An antibody Fv against a BON domain-containing protein

The binder covered a largely helical surface, with adjoining loops and a little strand, on a BON domain-containing protein from Roseiarcus fermentans. All structures and binding effects here were computed rather than measured.

Target: MTDLGTQVANALHWNLAIPRHRVTAEEKQGLVVLQGVVELDQQKFCAEATARRVPGVVDVRNEIAVRDVNRLVGARREET

Starting Fv: VH: QVQLQQSGAELVRPGTSVKVSCKASGYTFTSRLIEWIKQRPGQGLEWIGVILPRDGETNYNEKFRVKATLTADKSSSTAYMQLSSLTSDDSAVYFCARAAMNYWGQGTLVTVSA VL: DIVMTQAAPSVPVTPGESVSISCRSSKSLLYSNGNAQLFWFLQRPGQSPQVLIYRVSTRYSGVPDRFSGSGSGTAFTLRISRVEAEDVGVYYCMQIHGILLTFGSGTRLEIK

Predicted structure:
């Protein structure tokens, strides 16, 4: 049987809604810690839901950061 | 033991709204996703959406994005689904289920009838 | 969007015989080592669905070993050996794709 950490990592890797190679998962005793950087809040939630849907996962700590490039565009507009 | 207890059957008129509840017990309510599923009579299962009760974050099947609103009340360990602008197509049994889909509520029959 | 199709709406079986239930995805499930997020459920008459199989072939705890899952790509199979009366009900496959859960159309197992 594939260990739980590997199951979570594969679920994230093959989920096309999550940017490839931007999210990592560490698992210990059913607790999964997600780390990485994504561009959209919905990608962060999709990664968390993906992990929580793997049988055997008890809880998730989502440490994924969201970088919102749209704030930079908005700042330029205000200056003009 | 883990249990999801849903509210009772609803008989409602077209154009109104209904709110189905799903009370969780036997686990840490905030640590698990709640999925909502529709089953029309004699038909298959259709996923409506998901909520994480910890912070109320949701995502919906696009088909239900306007129809359904998912909420959760952490103080009562209860998830809710509100269906709006009811039509006969909304007549179904609605289930809540805890991820990873190994615990299901008993279902709530909603009948929309003039 | 992905459509999950179970071509047989019902399958008759004689108790003690084996049966296979098919599920086909409209798009190939991406995986490199059998980690497709494909589930099988049984809904017995008047009951809520219960999970049997996850990740194509892994049985949930308490599920008898006469239930087995297989497949890859677009084609998946649930096999039930030595069918018993308690196996009557509707069998659904389900796939996780992105955030979405998509169920198959269902196959009713009936005793002849």
């Amino acid at each position: 049987m594939t260990d739980l950490g590997t199951q979570v990592a594969n679920a994230l890797h093959w989920n096309l809604a999550i940017p490839r190679h931007r999210v990592t998962a560490e698992e210990k005793q059913g607790l999964v810690v997600l780390q990485g950087v994504v561009e959209l809040d919905q990608q962060k939630f999709c990664a968390e839901a993906t992990a929580r849907r793997v049988p055997g996962v008890v809880d998730v700590r989502n440490e994924i950061a969201v970088r919102d490039v749209n704030r930079l565009v908005g700042a330029r507009r205000e200056e003009t | 033991q883990v249990q999801l207890q849903q509210s009772g059957a609803e008989l409602v008129r077209p154009g109104t709204s209904v709110k189905v509840s799903c009370k969780a017990s036997g686990y840490t309510f905030t640590s698990r996703l709640i999925e909502w599923i529709k089953q029309r009579p004699g038909q298959g299962l259709e996923w409506i959406g998901v909520i994480l009760p910890r912070d109320g974050e949701t995502n919906y099947n696009e088909k239900f994005r306007v129809k359904a609103t998912l909420t959760a009340d952490k103080s009562s360990s209860t998830a809710y689904m509100q269906l709006s602008s009811l039509t006969s197509d909304d007549s179904a049994v609605y289930f809540c289920a805890r991820a990873a889909m190994n615990y299901w509520g008993q279902g709530t029959l909603v009948t929309v009838s003039a | 969007d992905i459509v999950m199709t179970q071509a047989a709406p019902s399958v008759p079986v004689t108790p003690g015989e084996s049966v296979s239930i098919s599920c086909r995805s409209s798009k190939s499930l991406l995986y490199s080592n059998g980690n497709a997020q494909l589930f099988w459920f049984l809904q017995r008459p008047g009951q809520s669905p219960q999970v049997l199989i996850y990740r194509v072939s892994t049985r949930y705890s308490g599920v008898p070993d006469r239930f087995s899952g297989s497949g890859s790509g677009t084609a998946f199979t649930l096999r039930i050996s030595r069918v018993e009366a308690e196996d009557v009900g509707v069998y659904y496959c389900m796939q996780i794709h992105g955030i979405l859960l998509t169920f198959g159309s269902g196959t009713r197992l009936e005793i002849k």

HC and LC mark the binder's heavy and light chains, each numbered sequentially, and unmarked residues are the target's. Each mutant was compared with the template, the best design up to that point.

When phenylalanine was put in place of both HC Leu52 and LC Leu101, predicted binding fell steeply. HC Leu52, in CDR-H2, had rested against Phe45, Glu48 and Arg52, and LC Leu101, in CDR-L3, against Arg53. No reliable complex emerged, so crowding by the rings was only a guess.

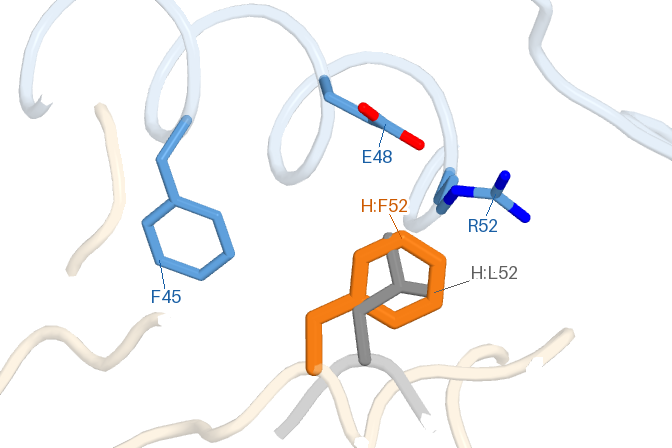
Phenylalanine in place of HC Leu52 near Phe45, Glu48 and Arg52, with the old side chain gray, the new orange and the target blue. Here and below, any dashes link polar atoms that lie close in one sampled model; the text counts only contacts that most of the models share.

For lysine in place of HC Leu52 and valine in place of LC Leu101, the predicted outcome was a large loss of affinity. The lysine formed a salt bridge with Glu48, but HC Arg54 left Glu48 for Asp59. HC Leu33 and HC Val50 came off Phe45, and the shorter valine only grazed Arg53. New charge pairs apparently could not repay the lost packing.

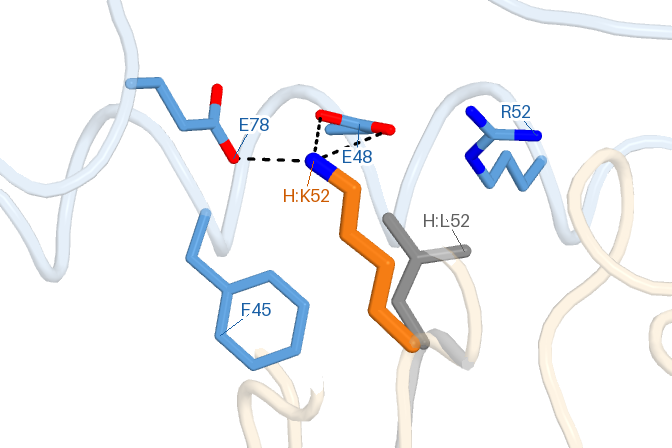
Lysine in place of HC Leu52, with Phe45, Glu48 and Arg52.

Phenylalanine in place of HC Leu52 with lysine in place of LC Tyr54 was, in short, predicted to be much worse. The framework tyrosine had lain against Pro55. Again no pose could be trusted, which cast suspicion on the recurring phenylalanine without isolating it.

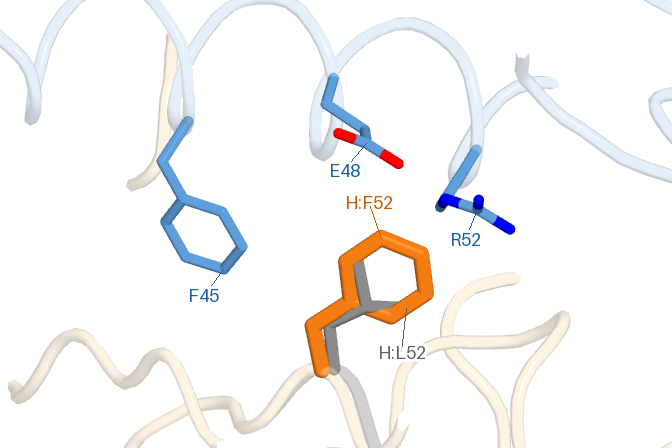
Phenylalanine in place of HC Leu52, overlaid on the template's pose beside Phe45, Glu48 and Arg52.

With tryptophan in place of HC Glu35 and leucine in place of HC Glu57, modelled binding went far down. HC Glu57 had touched Phe45, while HC Glu35, in CDR-H1, had paired with Arg53. The mutant's placement was uncertain, but a bulky, neutral tryptophan could not have kept that salt bridge.

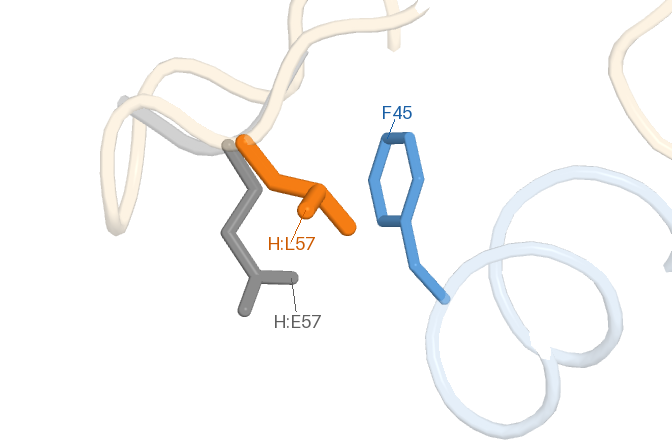
Leucine in place of HC Glu57, overlaid on the template's pose beside Phe45.

The binder was next given alanine in place of LC Ile96 and phenylalanine in place of LC Ile99, and its predicted grip loosened. The alanine gave up the isoleucine's packing on Arg53. The phenylalanine kept contact with Cys46 but lost Phe45 and a backbone hydrogen bond to Arg53. Weaker CDR-L3 support for that arginine may have outweighed new hydrogen bonds to Gln42 and Leu16.

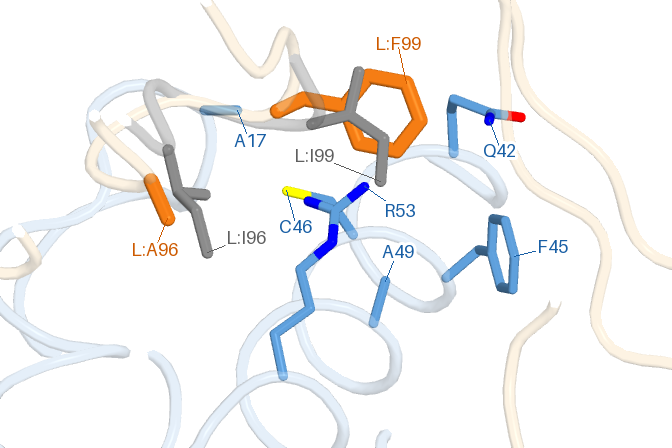
Alanine in place of LC Ile96 and phenylalanine in place of LC Ile99, near Phe45, Cys46 and Arg53.

When tyrosine replaced HC Asp55 and histidine replaced LC Tyr54, predicted binding rose, and this mutant became the template. The aspartate had made no lasting contact, and the tyrosine just brushed Glu48. Histidine kept the packing on Pro55, while HC Arg54 switched from Glu48 to Asp59. Removing a negative charge near Glu48 may have helped, though the contacts gave no clear explanation.

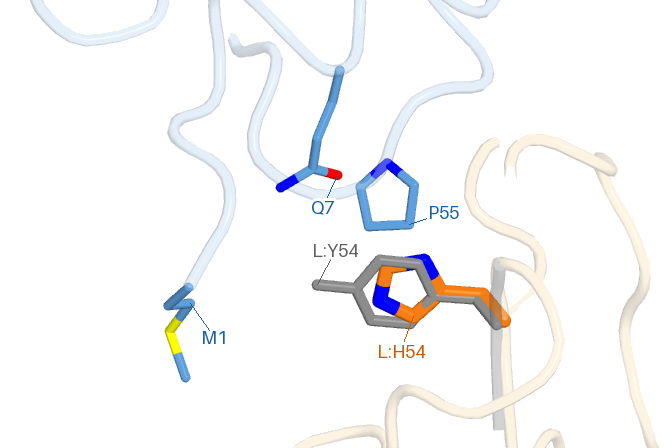
Histidine in place of LC Tyr54, with Gln7 and Pro55.

For aspartate in place of HC Glu35, isoleucine in place of HC Val50 and methionine in place of HC Asn59, the prediction was a large loss of affinity. The Arg53 salt bridge and Phe45 packing survived at these positions, but methionine traded a hydrogen bond to Gln42 for nonpolar contact. Elsewhere HC Leu33 lost Phe45, HC Ala99 lost Arg53, and LC Asn35 lost its hydrogen bond to Asn10. Even conservative substitutions may have unsettled their neighbours.

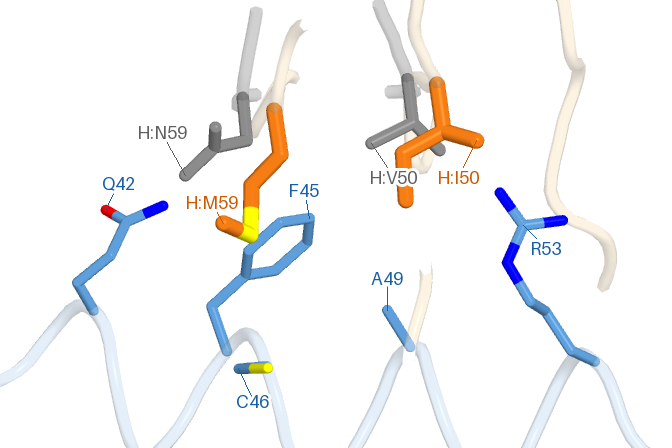
Methionine in place of HC Asn59 and isoleucine in place of HC Val50, near Gln42, Phe45 and Cys46.

Glutamine in place of HC Ser31 with phenylalanine in place of LC His54 was, in a word, worse by prediction. Glutamine kept the backbone hydrogen bond to Arg52 and added a bond to Asp59, while phenylalanine still lay against Pro55. These contacts did not account for the decline.

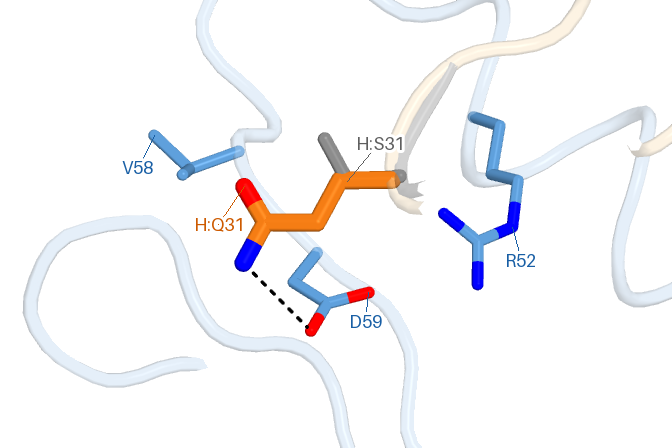
Glutamine in place of HC Ser31, with Arg52, Val58 and Asp59.

With arginine in place of LC Phe39 and isoleucine in place of LC His54, computed binding dropped sharply. The phenylalanine had lightly touched Arg53, so a positive charge there may have been repelled. The binder shifted, leaving the new arginine grazing Glu79 and Thr80. The isoleucine found no stable partner, and CDR-H3 lost packing on Arg53 and Pro55.

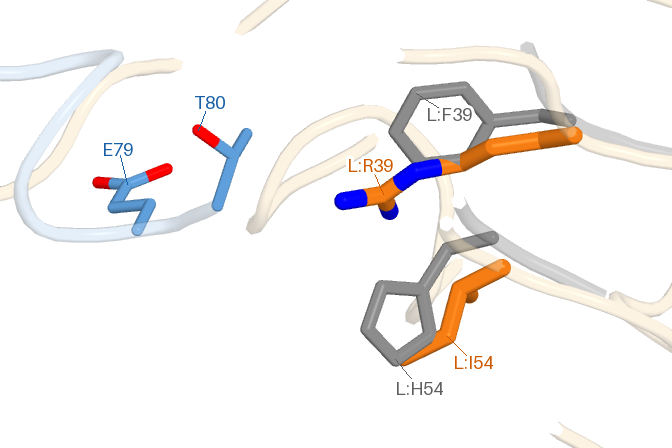
Isoleucine in place of LC His54 and arginine in place of LC Phe39, with Glu79 and Thr80 and the template superimposed on the mutant.

Another mutant carried glycine in place of HC Ala100 and tryptophan in place of LC Tyr31, and its modelled hold weakened greatly. Glycine, lacking a side chain, lost Pro55 and may have made CDR-H3 more flexible. The tryptophan barely met Trp14, against which the tyrosine had packed, and HC Leu33 came off Arg53.

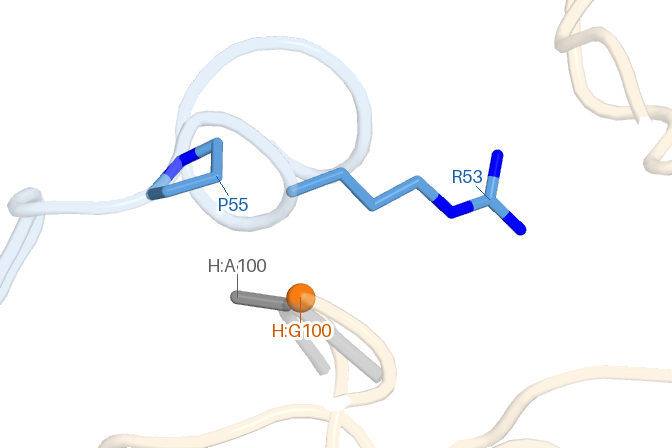
Glycine in place of HC Ala100, with Arg53 and Pro55.

When glutamine replaced HC Glu57, alanine replaced LC Ser32 and valine replaced LC Ile99, predicted binding fell a long way. Glutamine stayed on Phe45, and alanine gained contact with Trp14. Valine kept Cys46 and the backbone bond to Arg53 but no longer reached Phe45. That thinner packing may have mattered, though it hardly explained so large a fall.

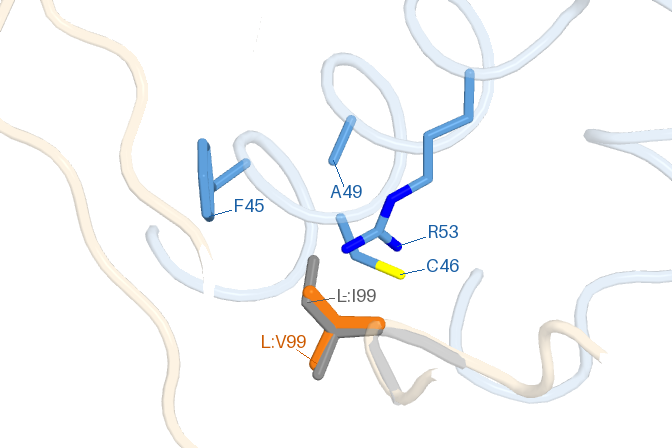
Valine in place of LC Ile99, with Phe45, Cys46, Ala49 and Arg53.

For arginine in place of HC Ser31 and tyrosine in place of HC Met101, the predicted outcome was a gain of affinity, and both were carried forward. Arginine kept the backbone bond to Arg52 and formed a salt bridge with Asp59, which the earlier glutamine could not do. Tyrosine hydrogen-bonded to Arg53 from a previously idle CDR-H3 position, although LC Leu101 lost that arginine. Either new polar contact could have brought the gain.

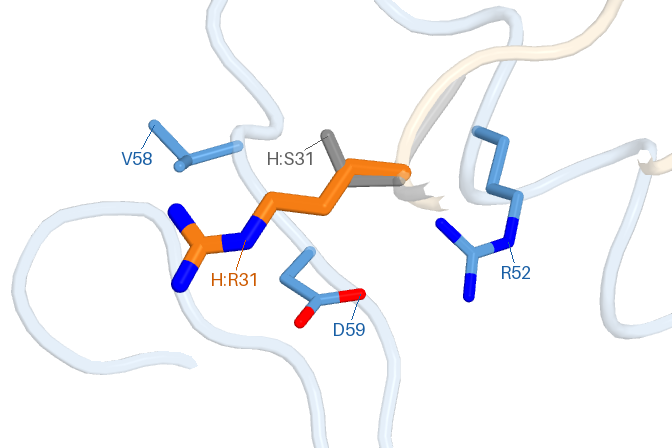
Arginine in place of HC Ser31, with Arg52, Val58 and Asp59.

Proline in place of HC Ala100, asparagine in place of LC His97 and phenylalanine in place of LC Ile99 were together predicted to be better, and entered the template. Proline stayed on Pro55, perhaps stiffening CDR-H3. The asparagine's backbone bonded to that of Leu16, a contact the template's histidine lacked. Phenylalanine gave up Phe45 but nestled among Asn15, Ala17, Cys46, Ala49 and Arg53, keeping the backbone bond to Arg53. It had fared poorly alongside alanine at LC 96, so its fit probably depended on its surroundings.

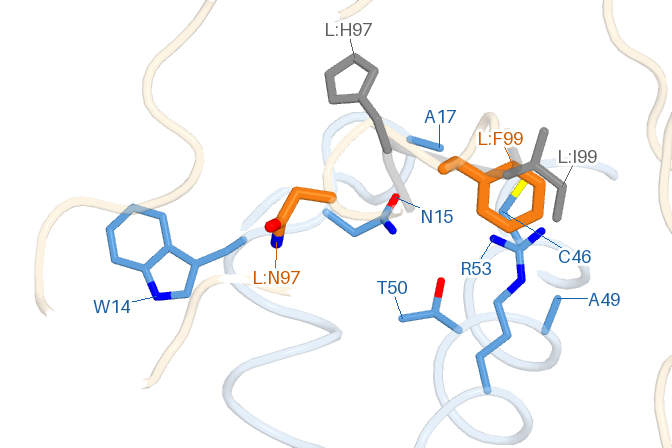
Phenylalanine in place of LC Ile99 and asparagine in place of LC His97, near Asn15, Ala17, Cys46, Ala49 and Arg53.

With methionine in place of both HC Arg54 and HC Thr58, expected binding went down steeply. The backbone bond from HC 58 to Gln42 persisted. Removing the arginine ended a like-charge approach to Arg52 but also the salt bridge with Asp59, probably a poor exchange. Contacts with Asn15 and Leu16 were lost too.

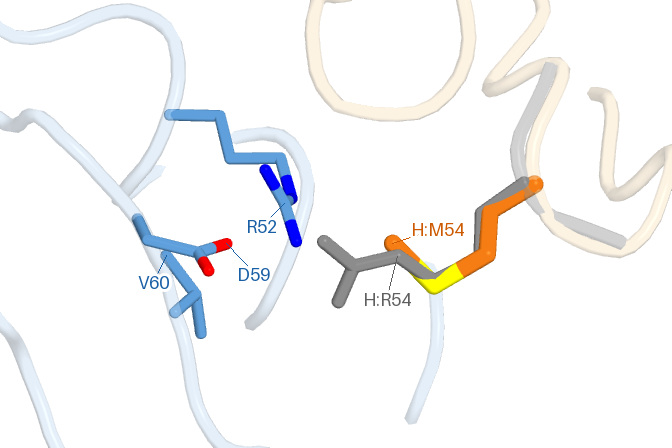
Methionine in place of HC Arg54, with Arg52, Asp59 and Val60.

The binder was altered by tyrosine in place of HC Leu33 and glycine in place of LC Asn97, and its predicted grip loosened greatly. The leucine had sat against Ala49, Arg52 and Arg53, perhaps too snugly to allow a ring. Glycine may have slackened the backbone that bonded to Leu16. With no dependable pose, neither idea could be checked.

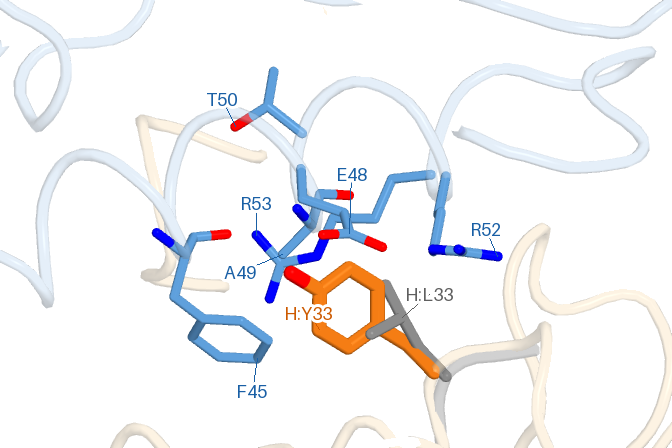
Tyrosine in place of HC Leu33, overlaid on the template's pose near Ala49, Arg52 and Arg53.

The best design carried HC Arg31, Tyr55, Pro100 and Tyr101 with LC His54, Asn97 and Phe99. It was predicted to bind far better than the starting Fv, with a confidently modelled interface.

Final Fv: VH: QVQLQQSGAELVRPGTSVKVSCKASGYTFTRRLIEWIKQRPGQGLEWIGVILPRYGETNYNEKFRVKATLTADKSSSTAYMQLSSLTSDDSAVYFCARAPYNYWGQGTLVTVSA VL: DIVMTQAAPSVPVTPGESVSISCRSSKSLLYSNGNAQLFWFLQRPGQSPQVLIHRVSTRYSGVPDRFSGSGSGTAFTLRISRVEAEDVGVYYCMQINGFLLTFGSGTRLEIK

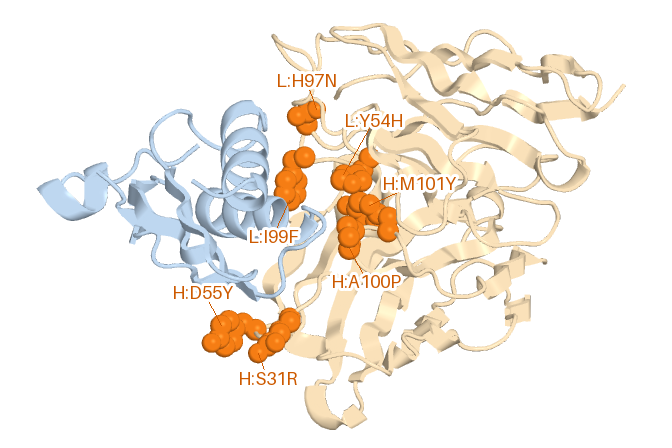
The final complex, with the target pale blue, the binder pale orange and the substituted side chains as orange spheres.

Since substitutions always came in groups, the lessons remained inferences. The predictions favored surrounding Arg53 with glutamate at HC 35, a hydrogen-bonding tyrosine at HC 101 and aliphatic packing from HC Leu33 and LC Ile96. They favored arginines at HC 31 and 54 for Asp59, valine at HC 50 and leucine at HC 52 for Phase-matched packing on Phe45, and asparagine at HC 59 for Gln42. Pro55 suited HC Pro100 and LC His54, Trp14 suited LC Tyr31, and LC Phe99 fitted beside Cys46 when LC Ile96 was retained. The predictions disfavored aromatic bulk at HC 33, 35 and 52, glycine at HC 100 or LC 97, a positive charge at LC 39, and smaller side chains that thinned the packing around Phe45 and Arg53.